# Substitutions in a nanobody against an actinomycete glyoxalase

The glyoxalase surface covered by this nanobody is built mostly of beta strands and adjoining loops, with hydrophobic side chains scattered among polar and charged ones. The binder reaches it mainly through its loops CDR1, CDR2 and CDR3. All structures and outcomes here come from computation, not from measured binding.

Target sequence: MFKTVLTVVEDLAAAKAAWSAILGDPSTDSPYYVGWTDGDHEVGLTPVQDPADKGSVAYWHTSDIDAAMSGVVDAGGSRVKEPQDVGGGRLVAVVADPEGNRIGLIQDPA

Starting nanobody: QVQLVESGGGLVQAGDSLRLSCAASGRTDSDYNLGWFRQALGKEREFVAVINLLFELTYYTDSVKGRFTISRDNAKNTVYLQMNSLKPEDTAVYYCARSTGRDLEGIPDPEAYNYWGQGTQVTVSS

The predicted pose of the binder on its target:
Amino acid sequence: MFKTVLTVVEDLAAAKAAWSAILGDPSTDSPYYVGWTDGDHEVGLTPVQDPADKGSVAYWHTSDIDAAMSGVVDAGGSRVKEPQDVGGGRLVAVVADPEGNRIGLIQDPA
Amino acid sequence: QVQLVESGGGLVQAGDSLRLSCAASGRTDSDYNLGWFRQALGKEREFVAVINLLFELTYYTDSVKGRFTISRDNAKNTVYLQMNSLKPEDTAVYYCARSTGRDLEGIPDPEAYNYWGQGTQVTVSS
Repeated sequence: MFKTVLTVVEDLAAAKAAWSAILGDPSTDSPYYVGWTDGDHEVGLTPVQDPADKGSVAYWHTSDIDAAMSGVVDAGGSRVKEPQDVGGGRLVAVVADPEGNRIGLIQDPA
Repeated sequence: QVQLVESGGGLVQAGDSLRLSCAASGRTDSDYNLGWFRQALGKEREFVAVINLLFELTYYTDSVKGRFTISRDNAKNTVYLQMNSLKPEDTAVYYCARSTGRDLEGIPDPEAYNYWGQGTQVTVSS
């Protein structure tokens, strides 16, 4: 299930204006993060720190992060970030499809 | 239930480097921010750097960009602040903090942080 789209941008003010035209006023508006929430889902903007992070990543819940990552690799994709426990037993990883588009994965503890 | 313990402070000369560590213990929730704040004598506590655990994204106050690097070691539940090219104005007690919220909203606001270490003194002589 979809959780969040995070978009890392060079010009936060310009991105905020563009997204506000669609989503209205942000629910969070700070120098480091501009966000819109709808229930448990979120769209977020954040300024780039590392150019390699620029762009959008959609984060999806999975019940088996290792199986999901292996399936993407079997389909010709790659592992970008290995699973890491980000606290409370939640695992987060990033894969890429064969064209390099990033996909975020989240596994909550059972 | 969360305890934060800073280490690595000290007295150095301008231009030197120091690495601060913040070890966390106790049960933690996911998606939180871990950061560093500092307080110079007679001043308000100010934001220095933070790492968001969900996205592994880092943010810095302008005066330390390019000189300080925040990082973490997930296996040890430890956050580091590498401080290069130190200046006398970096002199302060440095505090490690963990946010109560799980998003990026509260990054610069000390009121968004509910777990704090005891602080470690960094003194930079000219």

Residues are numbered sequentially along each chain, without an antibody scheme, and belong to the binder unless marked as the target's. Each mutant is made from, and compared with, the best design so far.

## L54A

Leu54 in CDR2 rests on the target's Ile106. With alanine there, predicted binding is about the same, and the starting design stays. Ala54 only grazes target Val86 and Val92, so the leucine was probably contributing little.

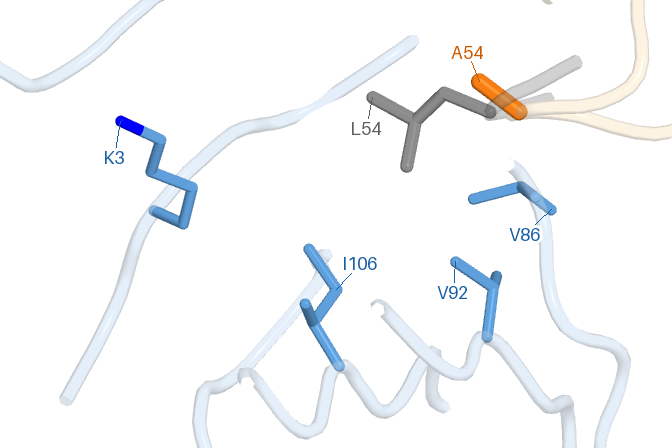
L54A beside target Lys3, Val86, Val92 and Ile106, with the old side chain gray, the new one orange and target residues blue. These views use one predicted model apiece and draw its polar contacts as dashes; some don't hold up in repeat predictions, and the text doesn't count them.

## L57K

Lysine replaces Leu57, a CDR2 residue lying against target Asp53. The mutant is predicted to bind worse and is dropped. Although lysine could in principle pair with the aspartate, no reliable binding arrangement emerges to show what it does.

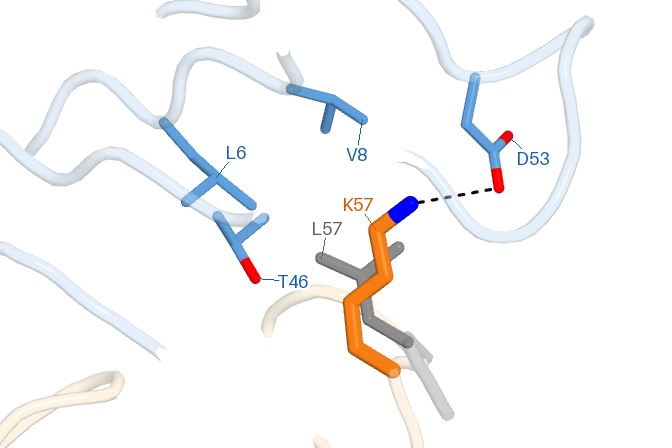
L57K with target Leu6, Val8, Thr46 and Asp53.

## L57T

The same leucine, next to target Asp53, becomes the smaller, polar threonine. This is expected to reduce affinity, so Leu57 stays. The complex again cannot be modelled with confidence; together, the two results suggest that leucine's nonpolar shape suits this spot.

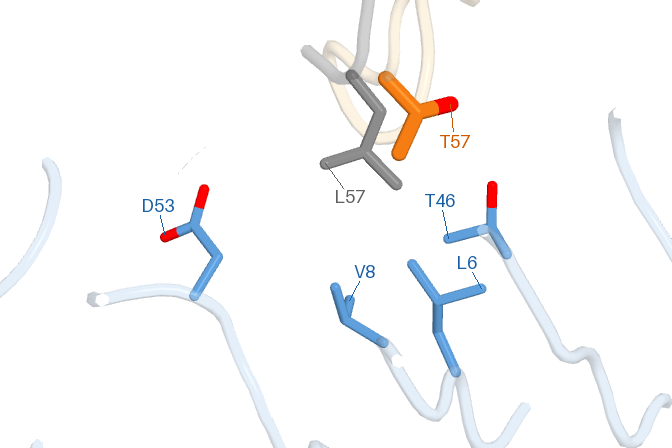
L57T with target Leu6, Val8, Thr46 and Asp53.

## L53W/L54V

Leu53 in CDR2, which contacts target Val86, grows to tryptophan, while Leu54, on target Ile106, shrinks to valine. The mutant is expected to be a weaker binder and is discarded. Its placement on the target is uncertain, and neither substitution can be singled out.

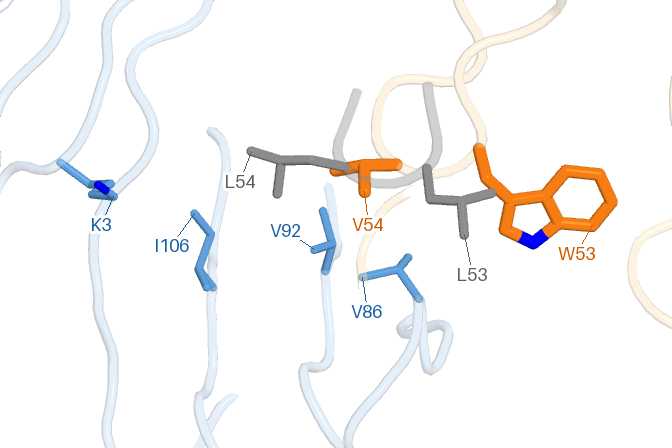
L53W/L54V with target Lys3, Val86, Val92 and Ile106.

## E56Q

Glu56 in CDR2 forms a salt bridge with target Lys81, and glutamine keeps its shape without the charge. The mutant is predicted to bind better and becomes the best design so far. Gln56 lies against that lysine and hydrogen bonds to it through its own backbone, while Tyr60 gains a backbone hydrogen bond to target Gln49. A charged group is costly to strip of water, so a neutral amide of the same length may fit here better.

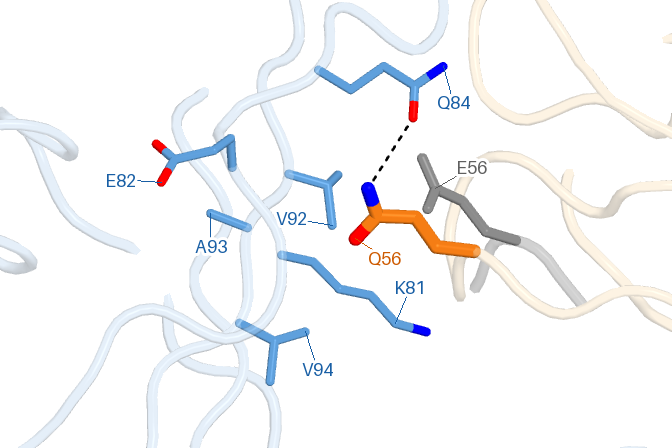
E56Q with target Lys81, Glu82, Gln84, Val92, Ala93 and Val94.

## L53F/L57P

Phenylalanine replaces Leu53, on target Val86, and proline replaces Leu57, on target Asp53. The mutant is predicted to bind far worse and is set aside. No dependable arrangement is found. Proline may distort CDR2 by constraining its backbone, though the two effects cannot be separated.

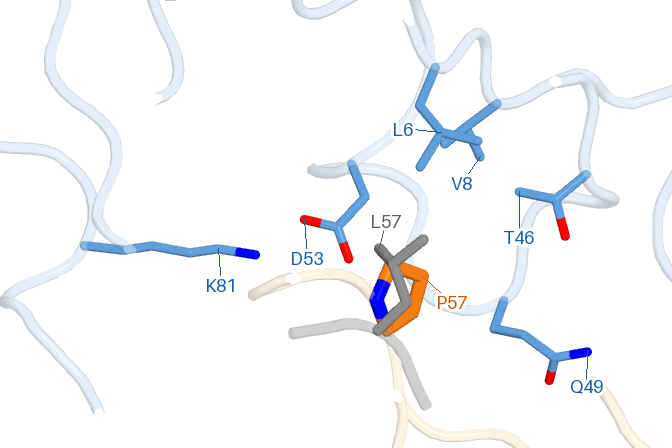
L57P with target Leu6, Val8, Thr46, Gln49, Asp53 and Lys81.

## L54F

Leu54, now only brushing target Tyr59, Val86, Val92 and Ile106, becomes phenylalanine. The modelled interface improves, and L54F is carried forward. The ring packs against target Arg90, Val92 and Ile106, apparently filling space that neither leucine nor alanine uses well. In CDR3, Arg102 and Glu105 pick up hydrogen bonds to target Thr4 and Thr28, respectively.

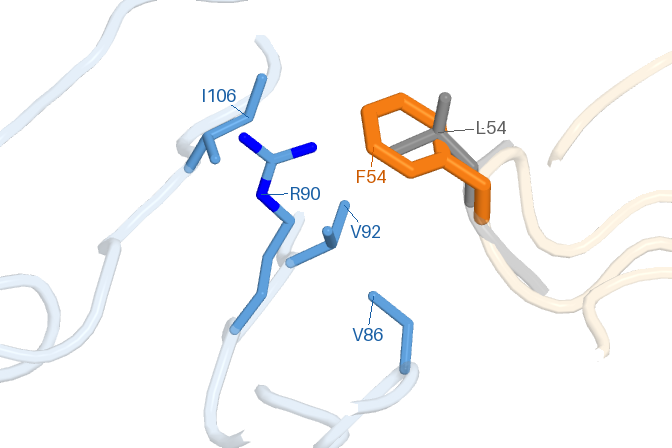
L54F with target Val86, Arg90, Val92 and Ile106.

## D29Y

Asp29 in CDR1 skims target Val86, Gly87 and Gly88. Swapping it for tyrosine leaves expected affinity essentially unchanged, and Asp29 stays. The tyrosine hardly reaches the two glycines, suggesting that this position lies at the rim of the interface.

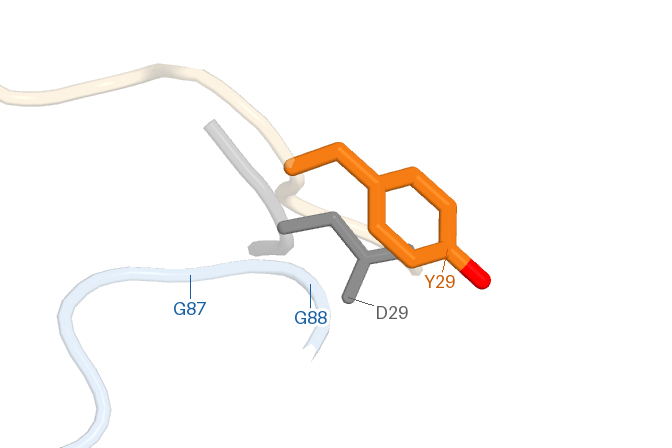
D29Y with target Gly87 and Gly88.

## L104M/E105G/P108A

In CDR3, Leu104, against target Leu6 and Tyr33, becomes methionine. Glu105, which hydrogen bonds to target Thr28 and touches target Tyr33, becomes glycine, and Pro108, on target Tyr32, becomes alanine. The mutant is predicted to bind more tightly, and all three are kept.

Met104 and Ala108 still contact their respective tyrosines, while Gly105 makes little contact. Elsewhere, Ser30 meets target Gly87, Phe54 meets target Tyr59, and Gln56 meets target Gln84. A more flexible CDR3 may let the other loops settle, but no single substitution can take the credit.

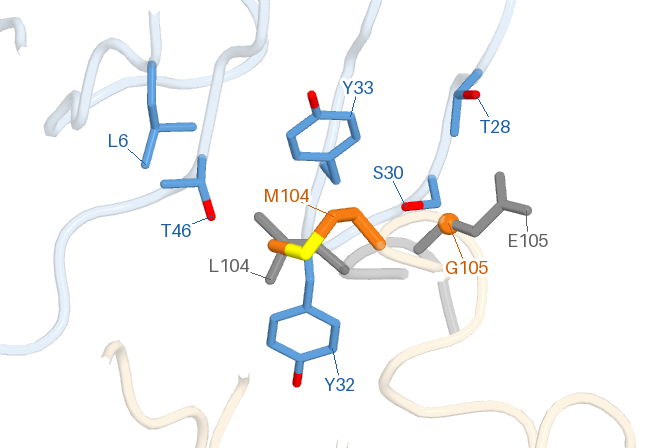
L104M/E105G with target Leu6, Thr28, Ser30, Tyr32, Tyr33 and Thr46.

## I107S

Ile107 in CDR3 leans on target Tyr32 and is changed to serine. The modelled interface deteriorates, so isoleucine stays. Ser107 makes no lasting contact, the binder shifts, and Phe54 leaves target Arg90. Hydrophobic packing on the tyrosine ring probably helps hold the nanobody in position.

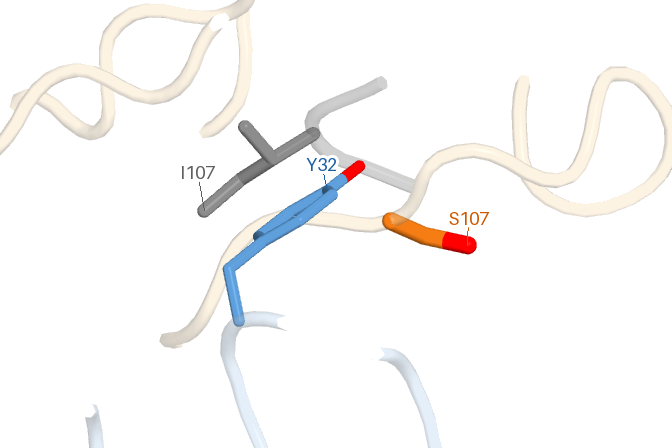
I107S with target Tyr32.

## D29E/Q56N/M104L

Asp29, at the edge of target Gly87 and Gly88, becomes glutamate, and Met104, on target Tyr33, returns to leucine. Asparagine replaces Gln56, which contacts target Lys81 and Gln84 and hydrogen bonds to the backbone of target Val92. The combination is expected to reduce affinity and is dropped.

Glu29 and Leu104 touch what their predecessors did, but Asn56 retains only the lysine contact. Its shorter reach is a plausible cause, though it is not tested alone.

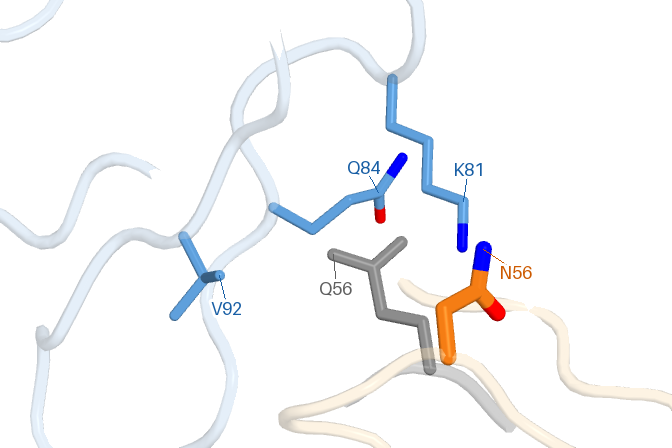
Q56N with target Lys81, Gln84 and Val92.

## S30T/L57F

Ser30 in CDR1, against target Gly87, becomes threonine, and Leu57, against target Asp53, becomes phenylalanine. This mutant is predicted to bind more weakly and is not kept. Thr30 holds its contact and Phe57 adds target Leu6, Val8 and Thr46, yet Gln56 loses its hydrogen bond to target Val92. The ring may be nudging its neighbor out of place, so wider contact need not mean better fit.

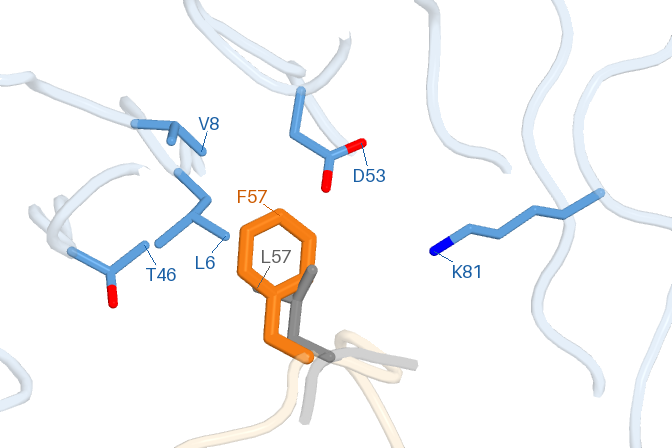
L57F with target Leu6, Val8, Thr46, Asp53 and Lys81.

## T28Q/Y59H

Glutamine replaces Thr28 in CDR1, which grazes target Gly88. Histidine replaces Tyr59 in CDR2, which contacts target Tyr32 and Gln49 and hydrogen bonds to target Thr46. A weaker binder is expected, and both are discarded.

Gln28 forms a backbone hydrogen bond with target Gly88. His59 keeps its hold on target Tyr32 and Thr46 but trades target Gln49 for Pro47, and Gln56 again loses its bond to target Val92. The smaller ring may seat CDR2 less well, though either substitution could be responsible.

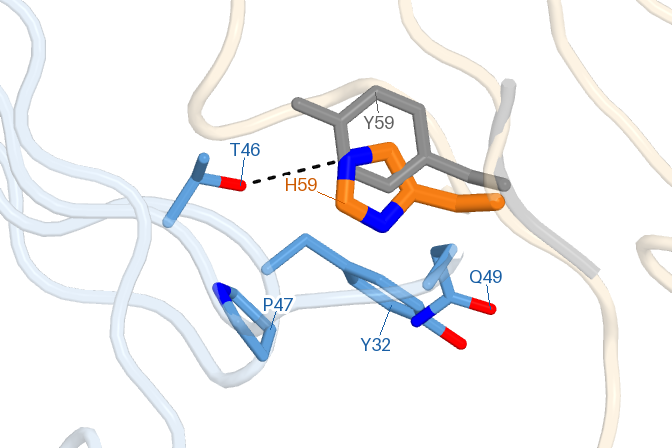
Y59H with target Tyr32, Thr46, Pro47 and Gln49.

## D29Q/G105T

Asp29, near target Gly87 and Gly88, becomes glutamine, and Gly105, just touching target Thr28 and Ser30, becomes threonine. The modelled interface deteriorates sharply, and neither is kept. Thr105 presses on target Thr28, while Ser30 loses target Gly87 and Gln56 loses target Gln84. Since position 29 tolerated tyrosine, the branched side chain at 105 is the likelier cause.

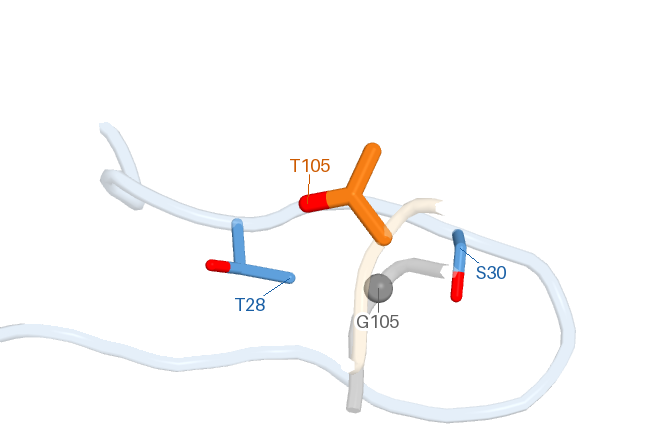
G105T with target Thr28 and Ser30.

## L53Y/F55Y

Tyrosine replaces both Leu53, on target Val86, and Phe55, a CDR2 residue against target Thr4, Leu6 and Tyr59. The pair is expected to enhance affinity and is carried forward.

Both tyrosines keep the earlier packing, and Tyr55 adds a hydrogen bond to target Thr4. Phe54 also reaches that threonine, and the Gly105 backbone bonds to target Ser30. Adding a polar contact without giving up the ring may explain the gain, although F55Y is not tested alone.

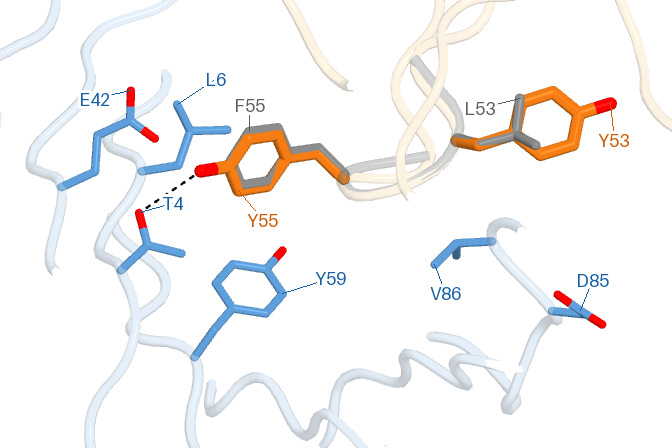
L53Y/F55Y with target Thr4, Leu6, Glu42, Tyr59, Asp85 and Val86.

## Y55N

Tyr55, bonded to target Thr4 and lying on target Leu6 and Tyr59, becomes asparagine. The mutant is predicted to bind far more weakly, so tyrosine stays. The complex has no trustworthy arrangement, but a small amide presumably cannot replace the ring's packing.

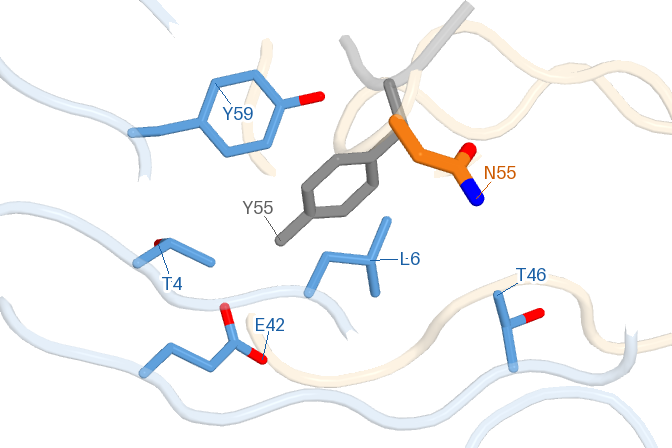
Y55N with target Thr4, Leu6, Glu42, Thr46 and Tyr59.

## F54I

Isoleucine replaces Phe54, which now spans target Thr4, Tyr59, Arg90, Val92 and Ile106. This is expected to reduce affinity greatly, and phenylalanine stays. Ile54 only brushes target Val86 and Val92. In CDR1, Asp31 loses its salt bridge to target Arg90 and its backbone hydrogen bond to target Val86. Hydrophobicity alone seems insufficient; the broad, flat ring apparently supports the neighboring contacts too.

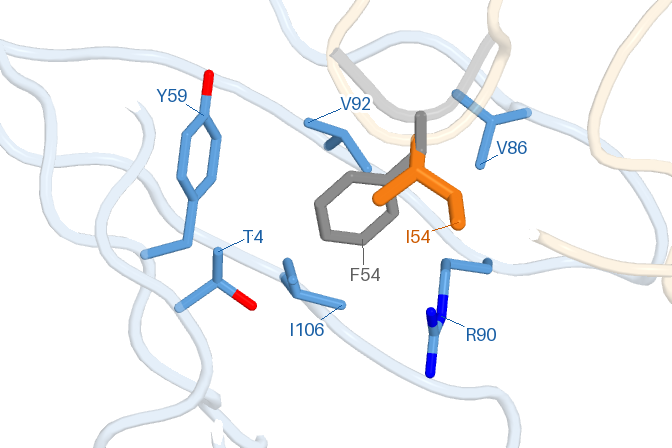
F54I with target Thr4, Tyr59, Val86, Arg90, Val92 and Ile106.

## Y53N/M104I/G105S

Tyr53, on target Val86, becomes asparagine; Met104, on target Tyr33, becomes isoleucine; and Gly105, backbone-bonded to target Ser30, becomes serine. The mutant is expected to be a much weaker binder and is dropped.

Asn53 hydrogen bonds to the backbone of target Val86, Ile104 adds target Leu6 and Tyr32, and Ser105 adds target Tyr33. However, Phe54 loses its contact with target Thr4, and Tyr55 its hydrogen bond there. Crowding in CDR3 may displace CDR2, but the blame cannot be divided.

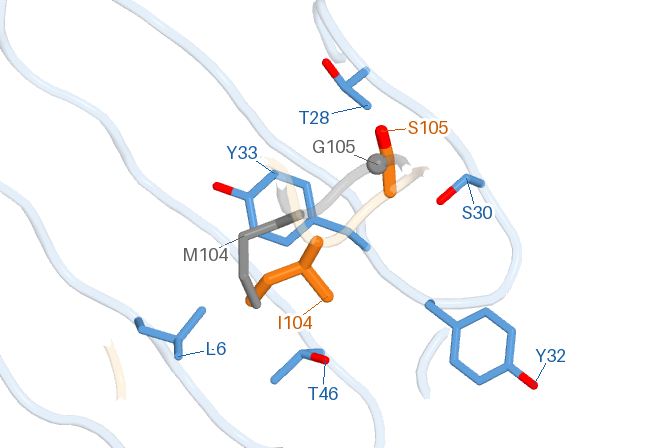
M104I/G105S with target Leu6, Thr28, Ser30, Tyr32, Tyr33 and Thr46.

## Y53S

Tyr53, against target Val86, is changed to serine. Predicted binding barely moves, and the tyrosine stays. Ser53 still touches that valine and hydrogen bonds to its backbone, while Asp31 loses its own bond there. The ring at 53 thus seems dispensable, which points toward the CDR3 substitutions as the trouble in the preceding mutant.

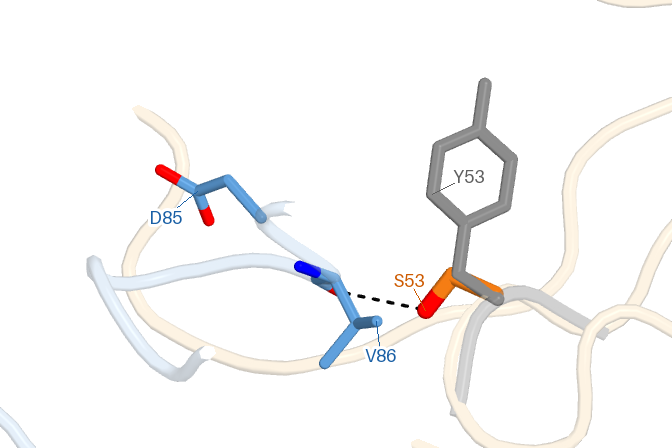
Y53S with target Asp85 and Val86.

## What the target wants from a binder

The best design overall carries L53Y/L54F/F55Y/E56Q/L104M/E105G/P108A. It is predicted to bind far better than the starting nanobody, with a confidently modelled interface.

Final nanobody: QVQLVESGGGLVQAGDSLRLSCAASGRTDSDYNLGWFRQALGKEREFVAVINYFYQLTYYTDSVKGRFTISRDNAKNTVYLQMNSLKPEDTAVYYCARSTGRDMGGIADPEAYNYWGQGTQVTVSS

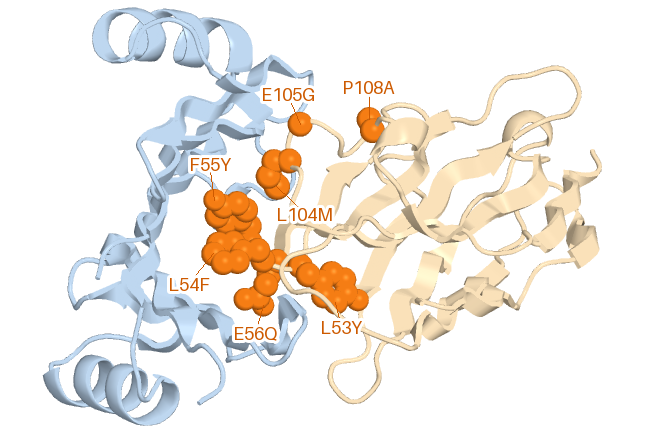
The final complex, with the target pale blue, the binder pale orange and side chains that differ from the start as orange spheres.

The predictions favor an interface centered on aromatic rings in CDR2: phenylalanine at 54, against target Arg90, Val92 and Ile106, and tyrosine at 55, covering target Leu6 and Tyr59 and bonding to target Thr4. Beside them, they favor neutral glutamine at 56, long enough to reach target Gln84 and the Val92 backbone, and leucine at 57.

Target Tyr32 offers another anchor, contacted by Phe47, Tyr59, Ile107 and Ala108, with position 107 appearing to need hydrophobic bulk. Methionine at 104 and glycine at 105 are favored too, though only on evidence from combined substitutions. Position 29 tolerates tyrosine, and position 53 serine.

The predictions argue against losing the rings at 54 or 55, putting lysine or threonine at 57, or trimming 107 to serine. Less certainly, they disfavor shortening 56, placing proline or phenylalanine at 57, and crowding 105. Here, new local contacts seem to help only when the surrounding ones survive.